How can a binder cover exposed hydrophobic side chains while also satisfying the charges around them? That is the challenge at this site on a PgbA N-terminal domain-containing protein from a hydrothermal vent metagenome, where leucine and methionine sit among aspartate, lysine and arginine.

Target: MRNILFISLLSYFFTSSLMAGFYPSSQTSEVKSFNGNKITLTKPFSHKGMSGIVIHNFGSELQGISNYIIYEGGHNAITVGFEPIVHQELPAVKPKVRVKDKIIGGYLYNNILLLAPDADTYKKITSSAQKNWIHPDLYAMFLSKIGNQIPTKFNLLKFASEYQVGLIYIVEKGKGVLYDPISARYISSTKLSGLPSKGQFPFYMRLGKIDSGWFSRDAKGTYYNTVGNLR

Starting nanobody: EVQLVESGGGLVQTGGSLRLSCTASGSISSFNLMGWYRQVPGTQYELVAGILSDGTAGYEDSVKGRFTISRDNAKNTLYLQMNSLKPEDTGMYYCAGQGLYGSEMSWGQGTQVTVSS

Predicted starting complex, target first:
């Protein structure tokens, strides 16, 4: 057996620990115990309100998601009482959580929708961190498809479910916040400077207006009030 | 990485028609959103017409009823049929798409459309 593998693993762990900050990374833990919808984790996660998945092993290489969870701080999590996606062809009953099941917190947190007031803010934020940035044009087209014109917690959840989005980065007055659409929690915050006093309604996009169909009414508002009302 | 190449631009008189094509180097099913964007020099990019992965199309108000976006999956090609062209439609037209799982936008090199009065 060669000692080179152990050195490589050690270097990787040290590098990972130095990257803590505003953006939580994907993190692993295990089910230590459970009681009803409450789960005790073997390891805590970095940010209260993070969502995650419980992974079931069905055999040697077969794995599947048994539950979604919300991290409550310390070693505590709860199972989500709803399914983000409802499938007519799939039974509602899922296998129960088991001790030693793997848990992945923030499993889609590299996939981020950014709601920004203008193009300059969008460019500045997306240039400052390497993420899979989902452009707001896609969200605008999705809103048009479902007959909506402004962000809501409900349509953000539906968008995230359809396009595999883990976080919504929202520019508020003087700050950026990370919103987890599965947990409906604001999990992280950072101070921002140089923000415009006004922004594009309902958010920065390269589409002039979100068309919500034949019976829609034109929504009106301002960028900062629109994103502020999500709270 | 999927590469996008536009064609079909040119000079046309007011009231005329053009058909833009965007040929992809790979499957266009790899995009959650494909669209035609245009820019007049010194202005912001504008999404003129978009198409979602399920085929749902959307249009900017100024082109609605005149432009039609469509795709041919067998040819990995996106189209923009532009009818009743106006001088205001003059600009550089780009094919672009947002990939699966939030990959960065892929952009073509653009094709010029000039509508003369």
């Amino acid at each position: 057996m060669r000692n080179i593998l152990f050195i490589s693993l050690l270097s990787y762990f040290f590098t990972s620990s130095l990257m803590a900050g505003f953006y939580p990374s994907s993190q692993t833990s295990e089910v230590k115990s459970f009681n009803g919808n409450k789960i005790t984790l073997t390891k805590p996660f970095s940010h209260k309100g993070m969502s995650g998945i419980v992974i079931h092993n069905f055999g040697s290489e077969l794995q599947g998601i048994s539950n979604y969870i919300i991290y409550e701080g310390g070693h505590n999590a709860i199972t989500v009482g709803f399914e983000p996606i409802v499938h007519q062809e799939l039974p509602a009953v899922k296998p129960k959580v088991r001790v030693k099941d793997k848990i992945i917190g923030g499993y889609l947190y590299n996939n981020i929708l950014l709601l920004a007031p203008d193009a300059d803010t969008y460019k500045k934020i997306t240039s400052s961190a390497q993420k899979n940035w989902i452009h707001p044009d896609l969200y605008a087209m999705f809103l048009s498809k479902i007959g909506n014109q402004i962000p809501t917690k409900f349509n953000l959840l539906k968008f995230a479910s359809e396009y595999q989005v883990g976080l919504i980065y929202i520019v508020e007055k003087g700050k950026g916040v990370l919103y987890d659409p599965i947990s409906a929690r604001y999990i992280s915050s950072t101070k921002l400077s140089g923000l415009p006093s006004k922004g594009q309604f309902p958010f920065y996009m390269r589409l002039g207006k979100i068309d919500s169909g034949w019976f829609s009414r034109d929504a009106k508002g301002t960028y900062y009030n629109t994103v502020g009302n999500l709270r | 990485e999927v590469q996008l190449v536009e064609s079909g631009g040119g000079l046309v008189q007011t009231g005329g028609s053009l058909r833009l094509s965007c040929t992809a180097s790979g499957s266009i099913s790899s995009f959650n959103l494909m669209g035609w964007y245009r820019q007049v020099p010194g202005t912001q990019y504008e999404l003129v017409a978009g198409i979602l992965s399920d085929g749902t199309a959307g249009y900017e108000d100024s082109v609605k009823g005149r432009f039609t976006i469509s795709r041919d999956n067998a040819k990995n090609t996106l189209y923009l049929q532009m009818n009743s062209l106006k001088p205001e439609d003059t600009g550089m037209y780009y094919c672009a798409g947002q990939g699966l799982y939030g990959s960065e936008m892929s952009w073509g090199q653009g094709t010029q459309v000039t509508v003369s009065s």

Nanobody residues are numbered sequentially along the chain, without an antibody numbering scheme. All structures and binding effects here are computed, and none has been tested experimentally.

## G58A and Y101F

Problem: The binder's G58, in CDR2, grazes target M141, while Y101, in CDR3, lies against target Q164 and makes a backbone hydrogen bond to N132. What do G58A and Y101F do?

Solution: Together they are predicted to improve binding greatly, and this mutant becomes the current lead. A58 packs against M141, and F101 keeps the Q164 contact without the N132 bond. The added methyl may fill a gap, but neither edit is tested alone.

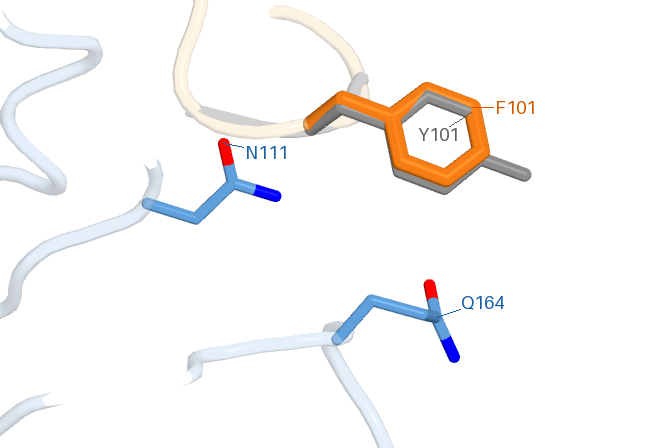
Y101F near target N111 and Q164, with the old side chain gray, the new one orange and target residues blue. The close-ups each come from a single predicted structure, whose polar contacts are dashed; the text goes by what most predictions agree on, which may be fewer bonds.

## L33I and Q98S

Problem: Binder L33, in CDR1, rests on target D137, L138 and M141, and Q98, in CDR3, hydrogen-bonds to the target's H135 backbone. How do L33I and Q98S fare?

Solution: The pair is expected to hurt badly, and no reliable bound structure emerges. Isoleucine may fit poorly, or serine may be too short to reach H135.

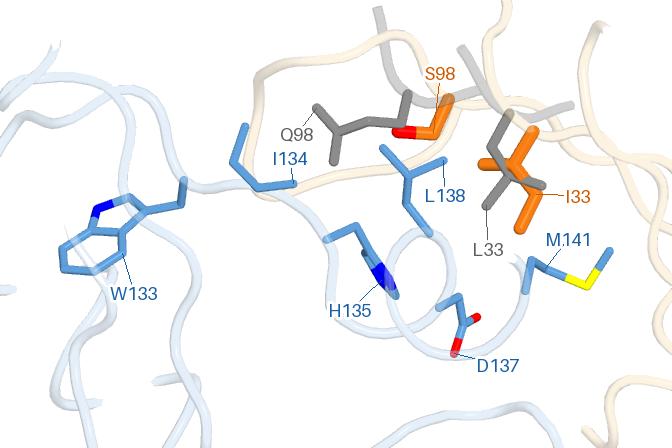
L33I and Q98S beside target H135, D137, L138 and M141.

## D54K

Problem: In CDR2, the binder's D54 forms a salt bridge with target K145. What follows from D54K?

Solution: It is predicted to impair binding severely. The complex cannot be modeled with confidence, plausibly because repulsion replaces attraction.

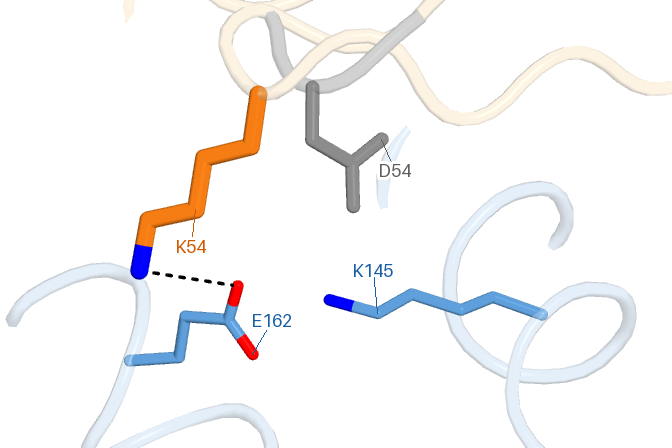
D54K with target K145 and E162.

## D54G

Problem: What if D54G removes the binder side chain that pairs with target K145?

Solution: This too is expected to hurt greatly, leaving the binder's placement uncertain. Glycine brings no repulsion, so losing the salt bridge may be enough, though a looser loop could contribute.

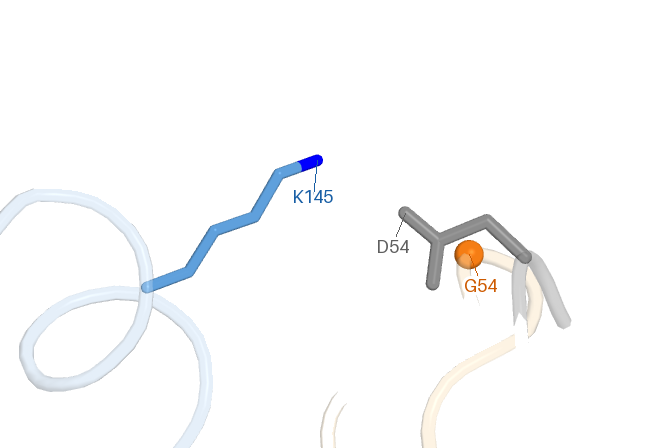
D54G next to target K145.

## A58I

Problem: The current lead's A58 sits against target M141. What does the larger hydrophobic side chain of A58I do?

Solution: The edit is predicted to impair binding sharply and yields no dependable complex. A space that takes a methyl group probably cannot hold a branched chain.

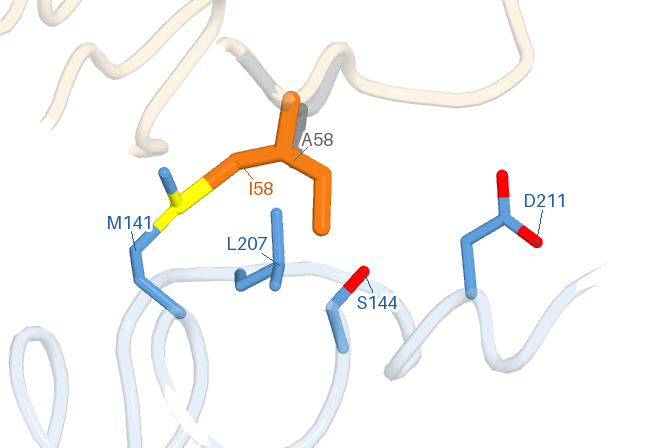
A58I among target M141, S144, L207 and D211.

## N32I

Problem: Binder N32, in CDR1, contacts target L138 and Y163. How does N32I affect this pairing?

Solution: It is expected to hurt considerably, although I32 touches the same residues. Elsewhere, binder L100 gains contact with target Y163, binder L47 trades target D137 for L207, and binder Q98 loses its bond to H135. The branched side chain may nudge the binder out of position.

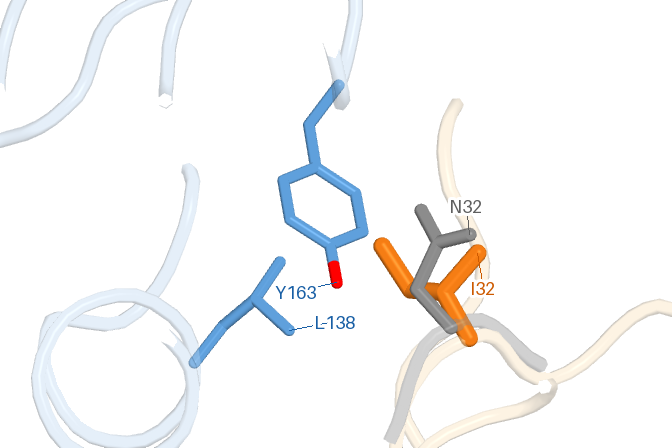
N32I against target L138 and Y163.

## G50S and T56R

Problem: In the binder's CDR2, G50 brushes target M141 and T56 leans on K145. What comes of G50S with T56R?

Solution: The combination is predicted to impair binding heavily, with no trustworthy docking arrangement. Serine may crowd M141, or arginine may repel K145.

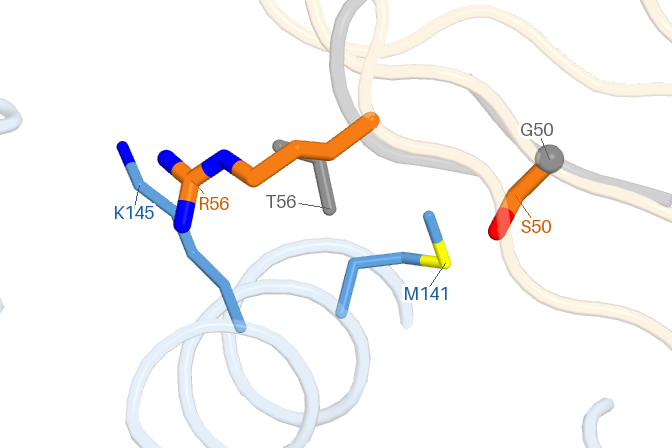
G50S and T56R laid onto the earlier design's pose, with target M141 and K145.

## A57T and Y59W

Problem: The binder's CDR2 residues A57 and Y59 lightly touch target M141 and L207, respectively. What changes with A57T and Y59W?

Solution: These edits are expected to hurt a great deal. Both contacts stay marginal, and binder L47 no longer packs against target D137. So small a change in contacts does not explain the size of the effect.

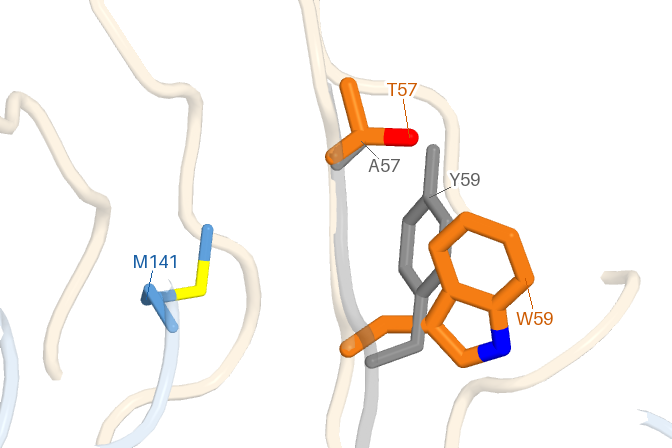
A57T and Y59W with target M141.

## L33I and Q98I

Problem: Binder L33 covers target D137, L138 and M141, and Q98 bonds to the H135 backbone. What happens with L33I and Q98I?

Solution: This mutant is predicted to impair binding severely, and its bound structure is uncertain. The I98 side chain cannot hydrogen-bond, but its effect is entangled with that of L33I.

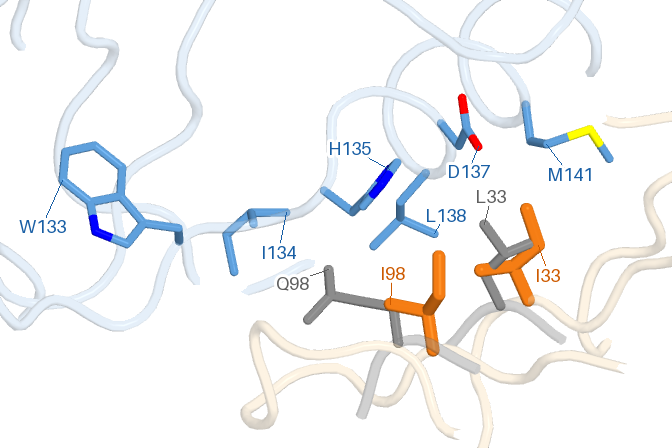
L33I and Q98I near target H135, D137, L138 and M141.

## L33I

Problem: What does L33I do alone, at the binder's contact with target D137, L138 and M141?

Solution: By itself it is expected to hurt greatly, again without a reliable complex. Isoleucine matches leucine in size but branches nearer the backbone, so shape probably matters. This edit could account for both paired results, leaving the role of Q98 unresolved.

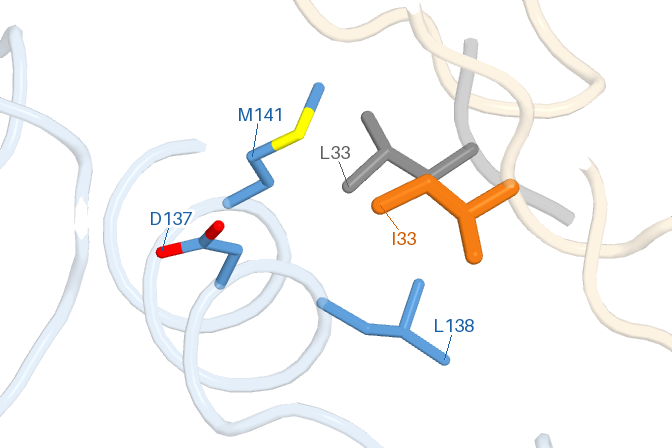
L33I facing target D137, L138 and M141.

## G102L

Problem: The binder's G102, in CDR3, skims target N132, W133 and I134. How does G102L fare?

Solution: It is predicted to impair binding, though less drastically. L102 only grazes W133, and neighboring F101 loses its contact with target Q164. Glycine may permit a loop shape that leucine disfavors.

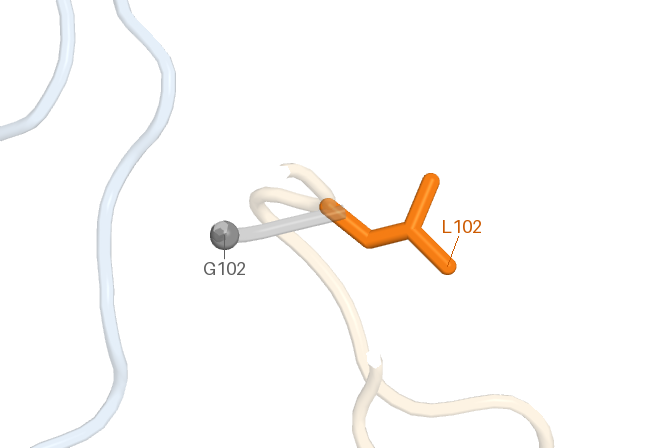
G102L, with the old binder laid onto the new pose and no target residue close enough to draw.

## D54E and A58S

Problem: Binder D54 pairs with target K145, and A58 meets M141. What is the effect of the conservative edits D54E and A58S?

Solution: Jointly they are expected to hurt substantially. E54 keeps the salt bridge and S58 still meets M141, so the contacts offer no explanation. Glutamate's extra length or a hydroxyl beside methionine could be responsible.

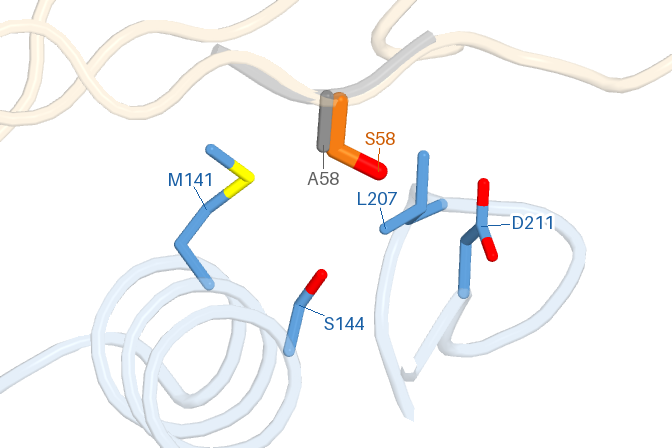
A58S among target M141, S144, L207 and D211.

## L52S

Problem: In CDR2, binder L52 lies against target M141 and K145. What does L52S do?

Solution: The edit is predicted to impair binding greatly, and the binder finds no convincing placement. Small, polar serine probably leaves the methionine and the lysine's hydrocarbon stem uncovered.

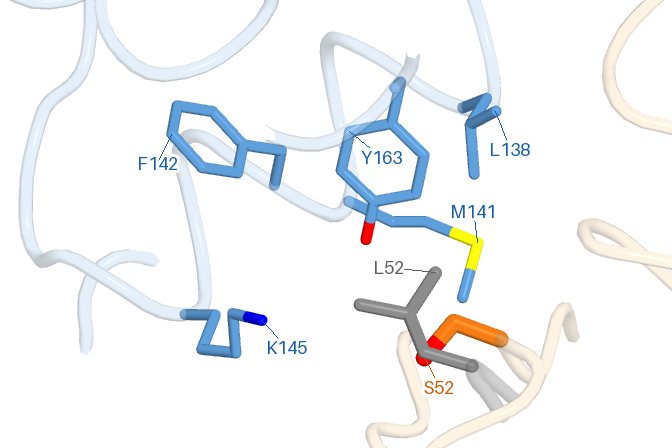
L52S with target L138, M141, F142, K145 and Y163.

## L52F

Problem: How does L52F, which puts an aromatic ring on the binder, suit the same contact with target M141 and K145?

Solution: It is also expected to hurt badly and gives no dependable structure. With both serine and phenylalanine disfavored, this spot seems to need leucine's size and shape as well as its hydrophobicity.

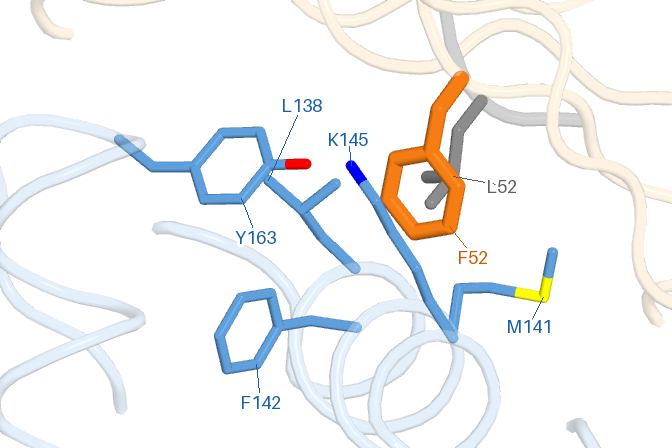
L52F with target L138, M141, F142, K145 and Y163.

## L33K and G50K

Problem: Binder L33 contacts target D137, L138 and M141, while G50 just reaches M141. What results from L33K with G50K?

Solution: The two lysines are predicted to impair binding severely, and the complex is left unresolved. Although D137 offers an opposite charge, burying long, charged side chains near L138 and M141 probably costs more than it returns.

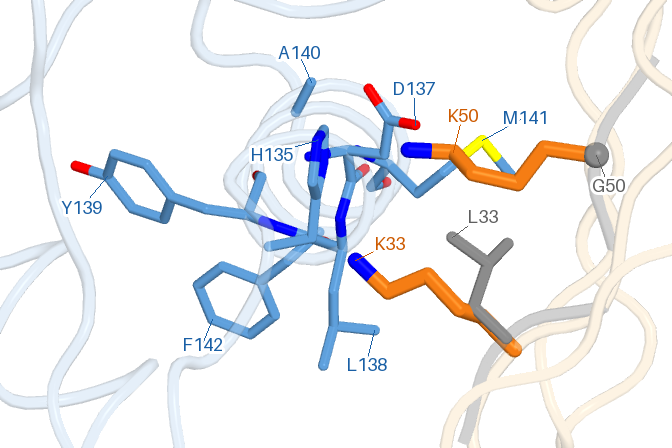
L33K and G50K laid onto the earlier design's pose, near target D137, L138 and M141.

## L33F and A58D

Problem: Binder L33 and A58 both touch target M141, with L33 also meeting D137 and L138. How do L33F and A58D fare?

Solution: They are expected to hurt greatly, with no credible bound arrangement. The ring may be too bulky, or the aspartate may be buried without a partner.

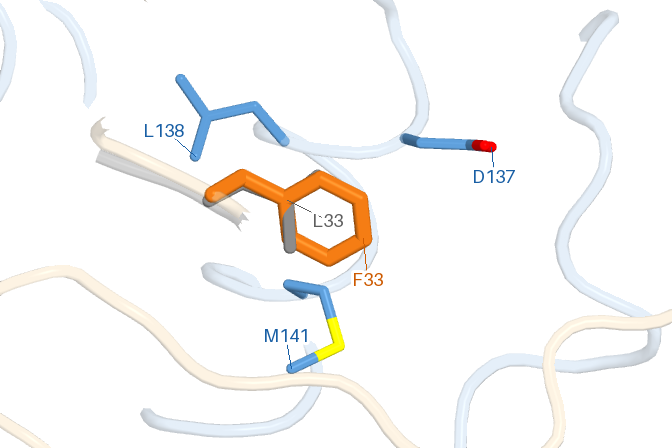
L33F beside target D137, L138 and M141.

## N32A

Problem: What does N32A do where the binder's asparagine meets target L138 and Y163?

Solution: This edit is predicted to improve binding, and the mutant becomes the current lead. A32 keeps both contacts. It probably spares the cost of burying a polar amide while avoiding isoleucine's bulk.

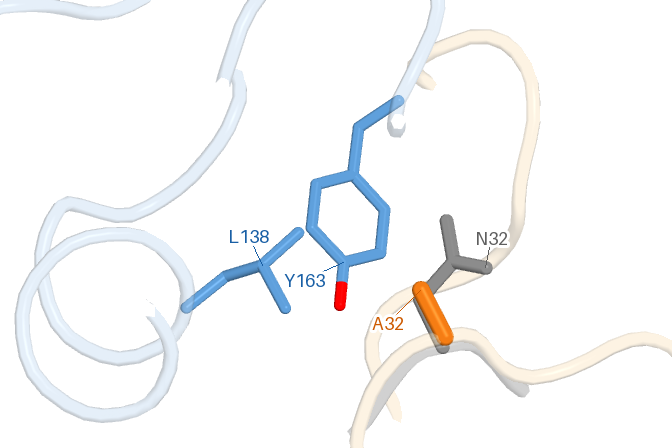
N32A against target L138 and Y163.

## The resulting design

The best design overall carries N32A, G58A and Y101F. Its interface is modeled with confidence, and it is predicted to bind far better than the starting nanobody.

Final sequence: EVQLVESGGGLVQTGGSLRLSCTASGSISSFALMGWYRQVPGTQYELVAGILSDGTAAYEDSVKGRFTISRDNAKNTLYLQMNSLKPEDTGMYYCAGQGLFGSEMSWGQGTQVTVSS

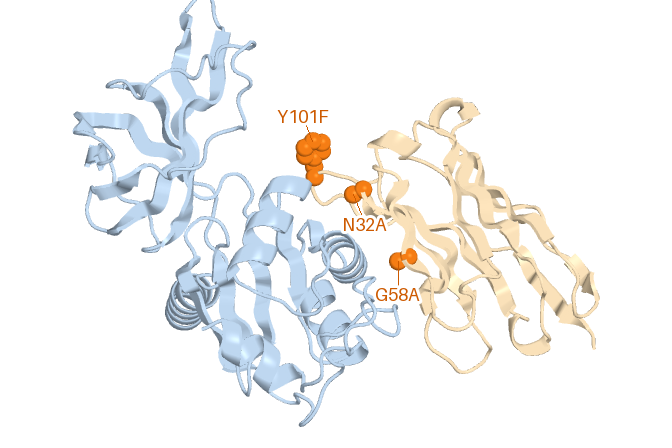
The whole final complex, with the target pale blue, the binder pale orange and side chains that differ from the start as orange spheres.

## What the target wants

The predictions favor a close hydrophobic fit over target L138, M141 and Y163: leucine at binder positions 33 and 52, and alanine at 32 and 58, although the A58 gain is shared with Y101F. They also favor aspartate at 54, opposite target K145, and glycine at 102, beside the F101 contact with Q164.

The framework carries much of the remaining modeled interface, though it is never edited. Binder Y37 hydrogen-bonds to target D137, L47 to R206 through their backbones, and E60 to the G208 backbone, while D61 and K64 form salt bridges with K209 and D211. In CDR3, Q98 bonds to the target's H135 backbone.

The predictions argue against added bulk at binder positions 32 and 58, reshaping either central leucine, and removing or reversing the charge at 54. Paired edits suggest, less firmly, avoiding new charges near target M141 and K145.